Engineer: The target is a C1q domain-containing protein from the zebra mussel, Dreissena polymorpha. The site is a largely polar patch of strands and loops with a few exposed hydrophobic side chains.

Target sequence: MTGFCSTASVAFQAFLGTLDHAFPQVSVVIFGVVPLNLGNAYNATTGIFTAPFNGTYLFTMTIGNPKGKPGTMRMKKNQESIGYAFAGHTGGGWDQGTQTIVVRMSVGDVMSVEGDGYVSGNSVEYQKHSSLTGMLINKC

Starting minibinder: SEELRELRERLKASKSSEETREIIEEAAEELEEKYKEQILEILARAKTEQDIKDVKQIAIRAIEYRIKELESQ

Backbone model:
Amino acid sequence: MTGFCSTASVAFQAFLGTLDHAFPQVSVVIFGVVPLNLGNAYNATTGIFTAPFNGTYLFTMTIGNPKGKPGTMRMKKNQESIGYAFAGHTGGGWDQGTQTIVVRMSVGDVMSVEGDGYVSGNSVEYQKHSSLTGMLINKC
Amino acid sequence: SEELRELRERLKASKSSEETREIIEEAAEELEEKYKEQILEILARAKTEQDIKDVKQIAIRAIEYRIKELESQ
């Protein structure tokens, strides 16, 4: 049996802080509240994930918005759009859009999320509305 | 445009954090205000070599968007 690779721990969980909200045009969303960052591959200062190993990675991005505050997140690998999530475009109360992406990355490839429109962060009453999670599945 | 393409290539080729920071600041003046404001804010908070490498990637992406916008007119 070939193809089984041992893994080093590369995993992060990040949330949008209370100060981040509207992105009137495409710009990098910085998920600055990072309770987990194994391998230190997610940079909370810049919002950039840098692949430390060749391998297969899983990312999940979630946007949570109140009614009437539409927004989009676009996941980028380097310059390539690889996924989208939306929230706040239709009636009702708060909603959440989520997309999980599994993608190959080479060492030094970057992943980040661009926002367009509203991306809701934490509030006193509601927390962890928008988030980004990532992990290395295997190194080969 | 040619100016933006030249800035992109200079930025890609930059080696030191000091050189990279200077080119980013120059490139930001050629970008739309929203990108300029974000890039310069992140750059001001950048402390490590990795932070500068990250801002370099963000700036290159912003230059690419600007080039595409101008060429689609």

How do they meet?

Analyst: Binder helices 3 and 4 lie across target residues including V28, N43, T46, I48 and Q79. Every structure and binding outcome here is predicted rather than measured. Swaps are always in the binder, and the contact partners named are the target's. Each candidate is built on, and compared with, the best design so far, called the template.

Engineer: What does K15E+Q57R do? Neither original residue steadily touches the target.

Analyst: Computed binding holds level, so the starting design remains the template. E15 makes no steady contact, while R57 rests against target V110 to no evident benefit.

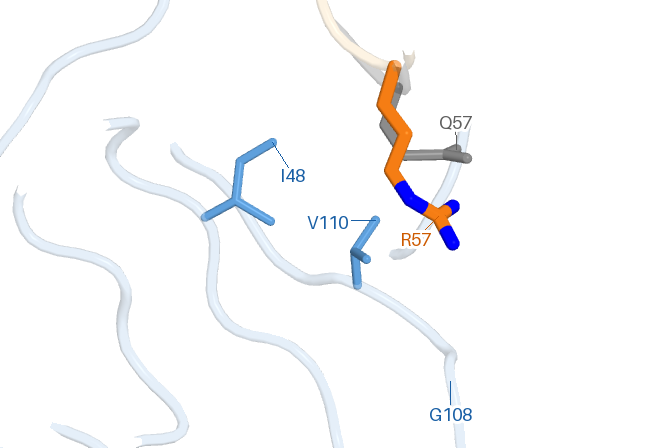
Q57R near target I48, G108 and V110, with the old side chain gray, the new one orange and target residues blue. The close-ups each come from a single predicted structure, whose polar contacts are dashed; the text follows the consensus of the predictions, so the two can differ.

Engineer: And Q38M+D54V? Q38 touches S27 and hydrogen-bonds to the V28 backbone. D54 hydrogen-bonds to N43 and T46 and touches I48.

Analyst: Computed binding goes down sharply, and the binder has no reliable placement. Both swaps trade hydrogen-bonding groups for hydrophobic ones, a likely cost on this polar surface, though their effects cannot be separated.

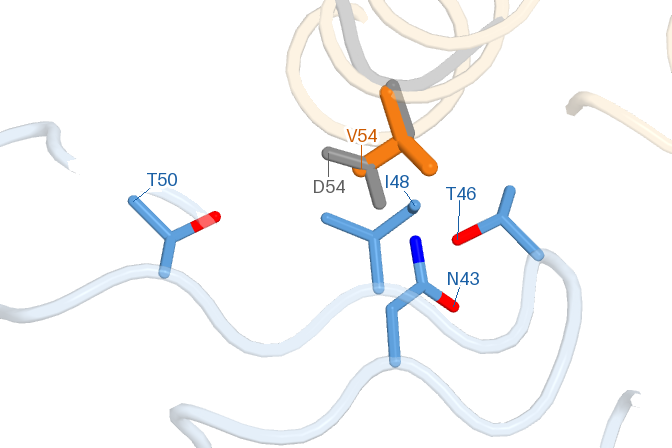
D54V overlaid on the template's pose, with target N43, T46, I48 and T50.

Engineer: How about I42Y+Y65K? I42 sits against I30 and T46. Y65 touches V26 and hydrogen-bonds to K76 and E114.

Analyst: That sends computed binding far down, leaving no trustworthy pose. Tyrosine may be too bulky at 42, or lysine at 65 may be repelled by target K76.

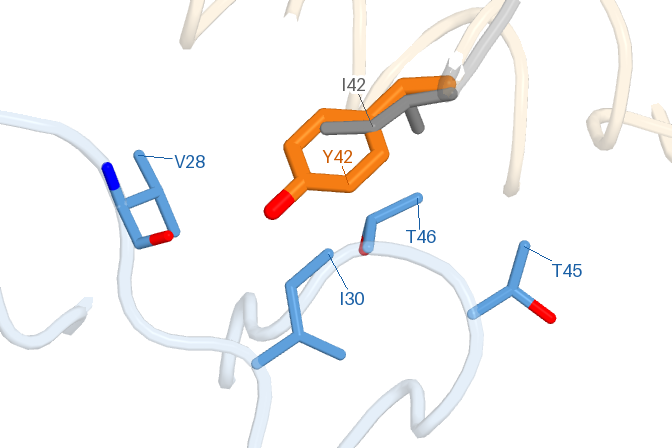
I42Y overlaid on the template's pose, with target V28, I30, T45 and T46.

Engineer: What about V55L+I58Y? V55 grazes T46, and I58 lies against V28 and I48.

Analyst: Computed binding goes up, and both swaps enter the template. L55 only brushes I48, whereas Y58 rests on it and hydrogen-bonds to K76 and Q79. Tyrosine plausibly suits this boundary by offering a ring to the hydrophobic side and a hydroxyl to the polar side. The binder also shifts: its K34 pairs with E114 while nearing the positive R74, its Y35 moves from V26 to Q79, and its Q38 and I42 release V28 and I30, respectively.

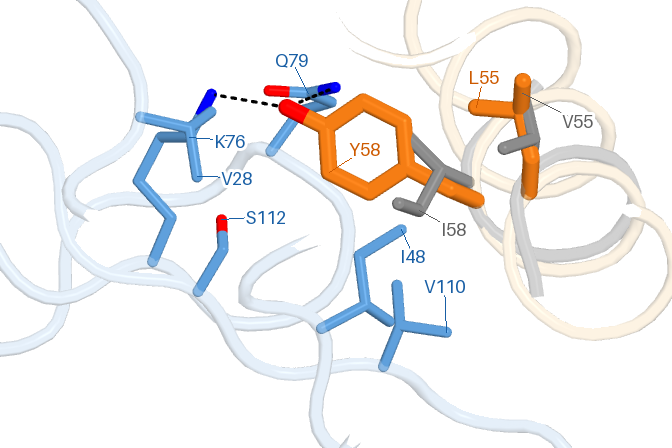
V55L+I58Y with target V28, I48, K76 and Q79, the old binder overlaid on the new pose.

Engineer: And R61K+A62T? R61 now touches N78 and V110, bonds to the V107 and G108 backbones, and forms a salt bridge with D109. A62 touches Q79.

Analyst: Up goes computed binding, and both swaps are kept. K61 retains the packing and salt bridge without the backbone bonds, while binder Q57 picks up the G108 backbone. T62 adds a hydrogen bond to Q79, which may explain the gain, although neither swap appears alone.

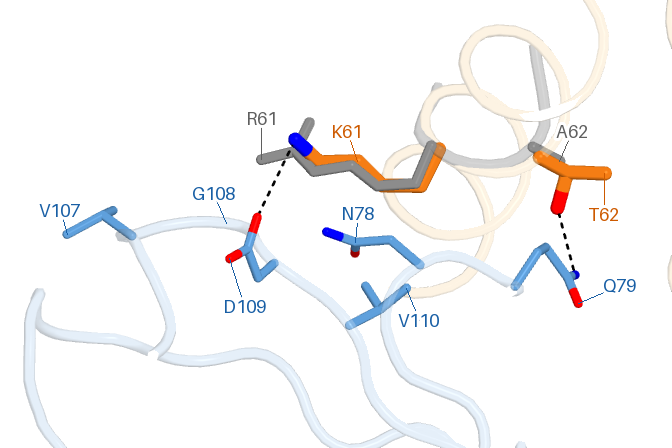
R61K+A62T with target N78, Q79, G108, D109 and V110.

Engineer: What happens with E37D+L55A? E37 hydrogen-bonds to Q25, and L55 brushes I48.

Analyst: Computed binding goes down steeply. D37 hardly reaches Q25, and A55 has no lasting contact. Shorter reach is one likely cause, and aspartate's weaker preference for helices may be another.

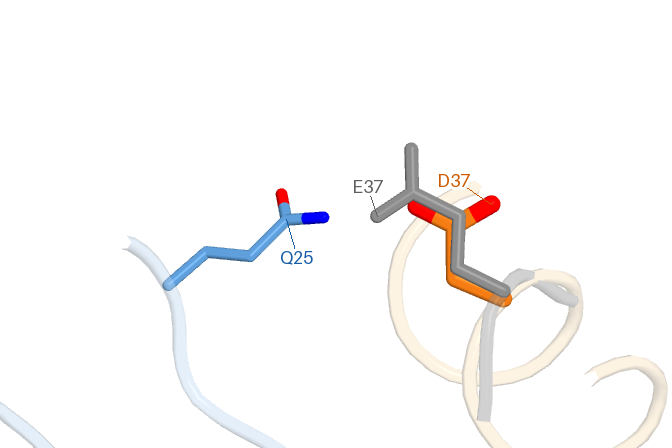
E37D beside target Q25.

Engineer: And E37M+I42F+D51E? E37 has that Q25 bond, I42 touches V28 and T46, and D51 hydrogen-bonds to N43 while resting on T45 and T46.

Analyst: This candidate takes computed binding a long way down. M37 leaves the target, and E51 bonds to T45 instead of N43. F42 adds contact with I48, but extra packing apparently cannot make up for the disturbed polar contacts.

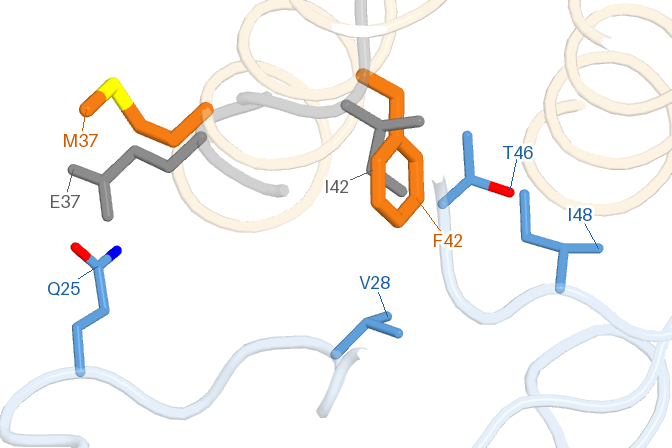
E37M+I42F with target Q25, V28, T46 and I48.

Engineer: How does K34A+R45E+Y58Q fare? K34 pairs with E114 near R74 and K76. R45 touches I30 and bonds to the T45 backbone. Y58 meets I48 and Q79.

Analyst: Computed binding goes down heavily, with no dependable pose to inspect. Removing a salt bridge, reversing a charge and losing an aromatic ring could each contribute.

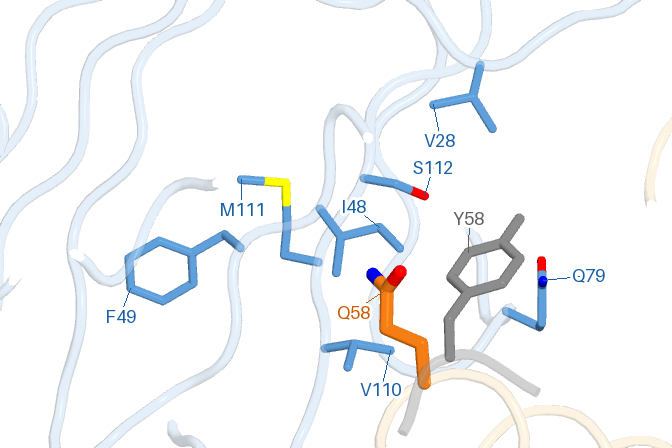
Y58Q overlaid on the template's pose, with target V28, I48, Q79 and V110.

Engineer: What about E41R+A46L+D51A? E41 and A46 only graze S27 and T45, respectively, while D51 bonds to N43.

Analyst: Again computed binding goes far down. R41 and L46 stay marginal, A51 loses the N43 bond, and binder K34 parts from E114. Losing the aspartate is a reasonable suspect, though it is not isolated.

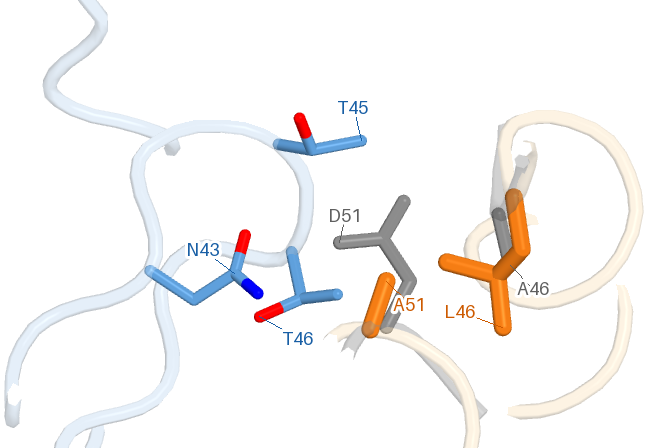
A46L+D51A with target N43, T45 and T46.

Engineer: And Y35T+I42S? Y35 leans on Q79, and I42 on V28 and T46.

Analyst: Computed binding goes down, though less drastically. Neither smaller side chain keeps a steady contact, and new contacts from binder Q38 and L55 seem not to replace the lost packing.

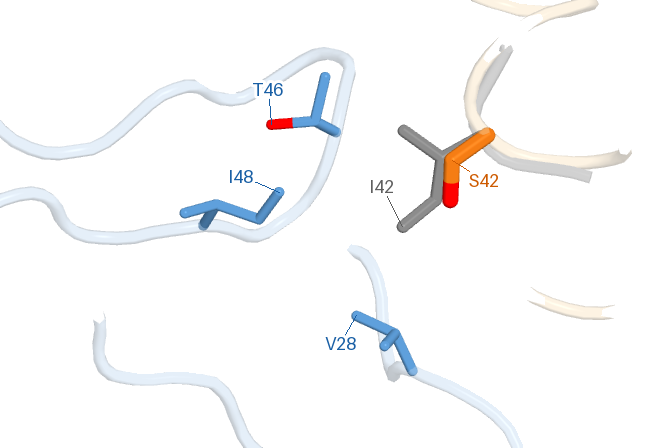
I42S with target V28, T46 and I48.

Engineer: What does Y58D+K61H do? Y58 spans I48 and Q79, and K61 touches N78 and V110 while pairing with D109.

Analyst: It drives computed binding sharply down, and the binder's position becomes uncertain. Aspartate would put a charge beside hydrophobic I48, and mostly neutral histidine is probably a poor partner for D109.

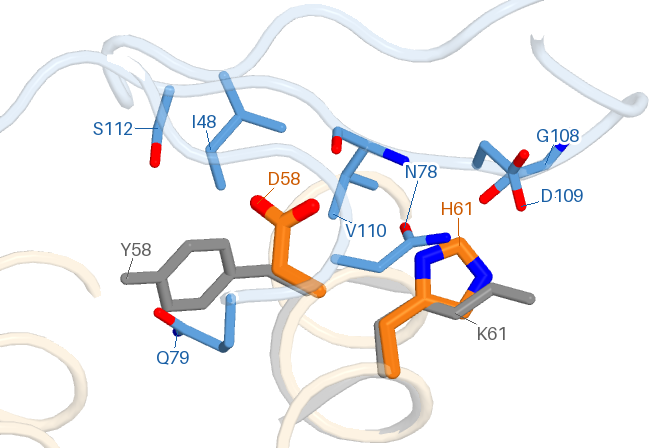
Y58D+K61H overlaid on the template's pose, with target I48, Q79, D109 and V110.

Engineer: How about Y35F+Y65H? Both tyrosines touch Q79, and Y65 also meets E80.

Analyst: Computed binding is essentially unchanged, so the template stays. F35 and H65 keep the same partners, suggesting that the rings matter more here than the hydroxyls.

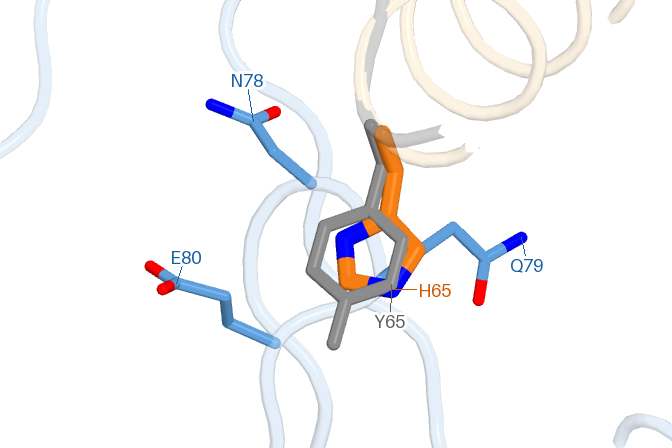
Y65H with target N78, Q79 and E80.

Engineer: And E32G+E37R+Q38L? E32 sits in a loop without steady target contact, E37 hydrogen-bonds to Q25, and Q38 now does so to E114.

Analyst: Computed binding goes up, and all three join the template. G32 stays off the target. R37 bonds to and lies against Q25, and also hydrogen-bonds to the V26 backbone. L38 rests on S27, binder E41 gains a bond to S27, and binder I42 trades V28 for I48. A closer fit along target Q25 to S27 is the likely benefit, but no single swap can take the credit.

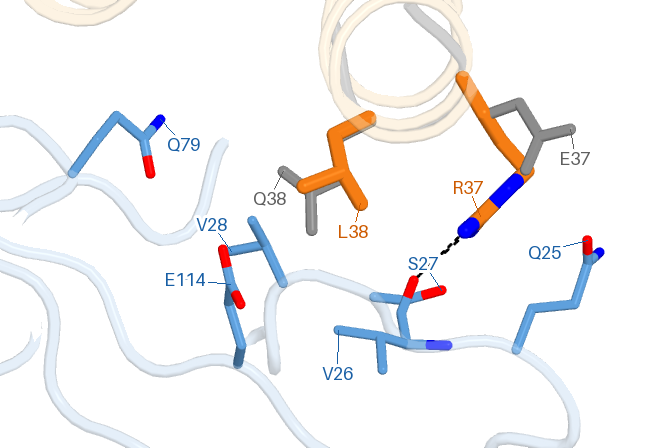
E37R+Q38L with target Q25, V26, S27 and E114.

Engineer: What about Y35H+L38N? Y35 touches Q79, and L38 touches S27.

Analyst: There is no real change in computed binding, and the template stands. H35 still meets Q79. N38 touches S27 and bonds to the V28 backbone, while binder E41 loses its S27 bond, so gains and losses may cancel.

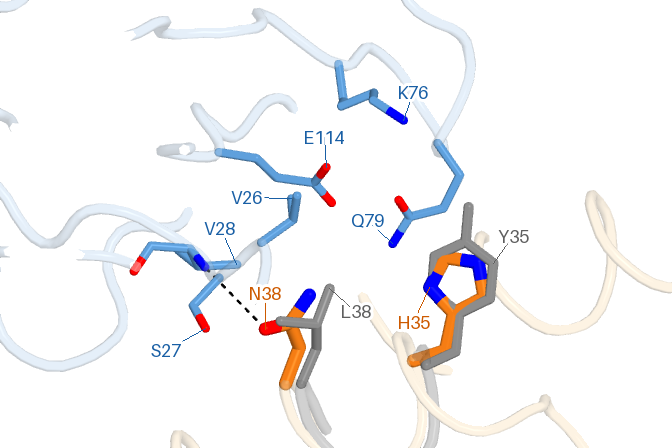
Y35H+L38N with target S27, V28 and Q79.

Engineer: And R37L+R45F? R37 holds Q25 and the V26 backbone, while R45 holds I30 and the T45 backbone.

Analyst: Computed binding goes down by a wide margin. The binder shifts, neither new residue has a steady partner, and its K34 loses E114. These hydrophobic side chains cannot make the arginines' hydrogen bonds, which probably help position helix 3.

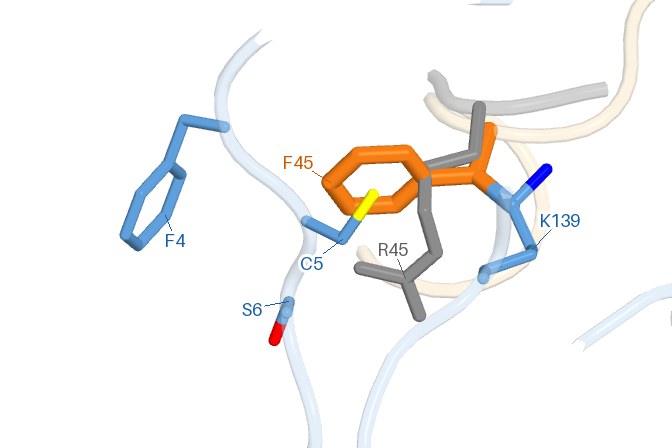
R45F with target F4, C5, S6 and K139, the old binder overlaid on the new pose.

Engineer: How does D51L+Q57T+Y65H fare? D51 bonds to N43, Q57 bonds to the G108 backbone, and Y65 lies on Q79 and E80.

Analyst: Computed binding goes steeply down, and no convincing pose emerges. Since Y65H is tolerated alongside Y35F, suspicion falls on the other two: leucine's side chain cannot hydrogen-bond, and threonine may be too short to reach G108.

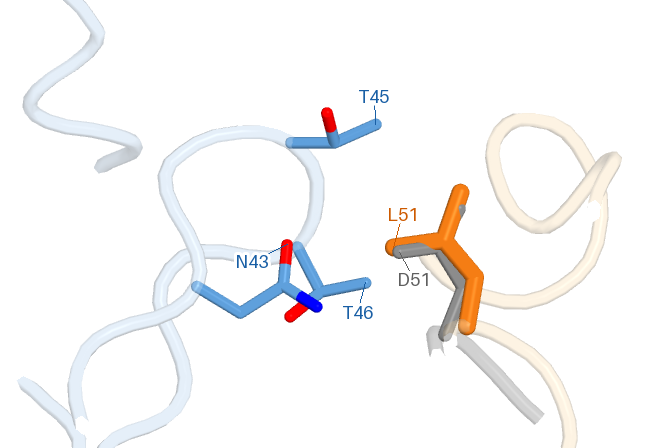
D51L with target N43, T45 and T46.

Engineer: What about R37Q+D54L? R37 bonds to Q25 and V26, and D54 now bonds to N43 and T50.

Analyst: The pair pulls computed binding far down. Q37 keeps the V26 backbone bond but only touches Q25. L54 rests on N43 with both hydrogen bonds gone, and binder K34 loses its salt bridge. Those missing polar links probably account for the drop.

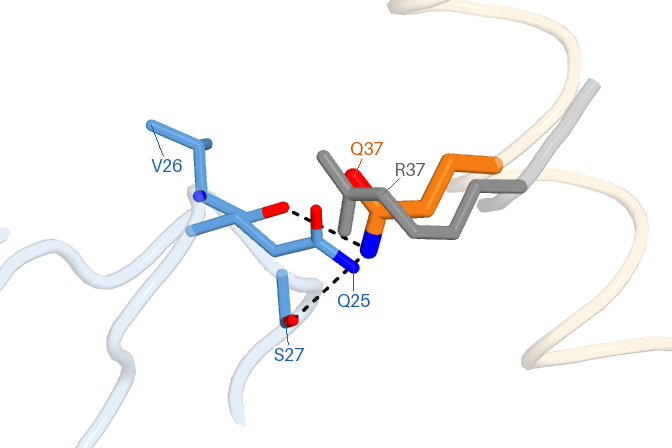
R37Q with target Q25, V26 and S27.

Engineer: And L38W+Y65L? L38 touches S27, and Y65 covers Q79 and E80.

Analyst: Computed binding goes down greatly. W38 spreads over S27, V28 and I48, but L65 loses E80, and binder Y35, I42 and Q57 lose Q79, I48 and G108, respectively. Tryptophan may crowd its neighbors, or the ring at 65 may be needed.

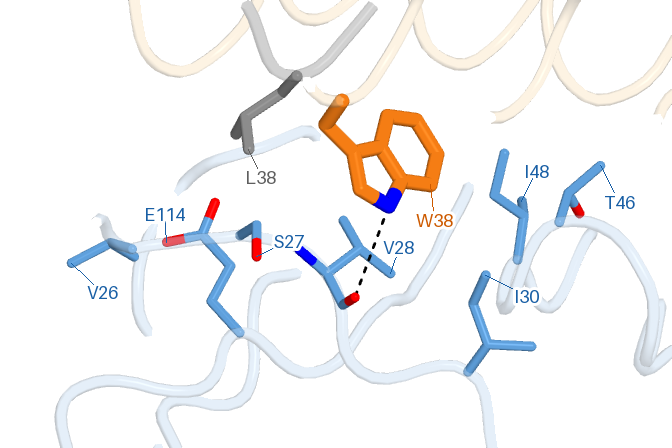
L38W with target S27, V28 and I48.

Engineer: Which design is best overall?

Analyst: The template carrying E32G+E37R+Q38L+V55L+I58Y+R61K+A62T. Its computed binding is far above the starting design's, and its interface is predicted with confidence.

Its sequence: SEELRELRERLKASKSSEETREIIEEAAEELGEKYKRLILEILARAKTEQDIKDLKQYAIKTIEYRIKELESQ

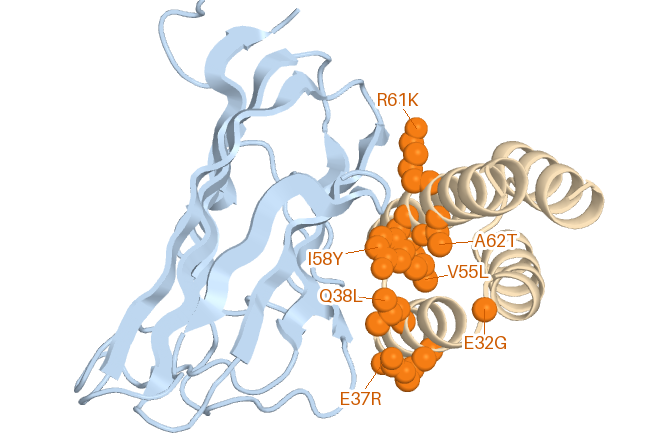
The whole final complex, with the target pale blue, the binder pale orange and side chains that differ from the start as orange spheres.

Engineer: So what does this target want from a binder?

Analyst: The predictions favor well-placed polar groups around modest hydrophobic packing, though the swaps come in groups, so each preference is an inference. On binder helix 4, they favor aspartates at 51 and 54 for target N43, tyrosine at 58 spanning I48 and Q79, a positive residue at 61 for D109, and threonine at 62 for Q79. On helix 3, they favor lysine at 34 for target E114, arginines at 37 and 45 reaching the target backbone, and isoleucine at 42 against T46 and I48.

Binder positions 35 and 65 accept different rings, and 38 accepts leucine or asparagine. The predictions disfavor hydrophobic replacements for those aspartates and arginines, large aromatics at 38 or 42, and smaller side chains that give up the packing at 42 or 58.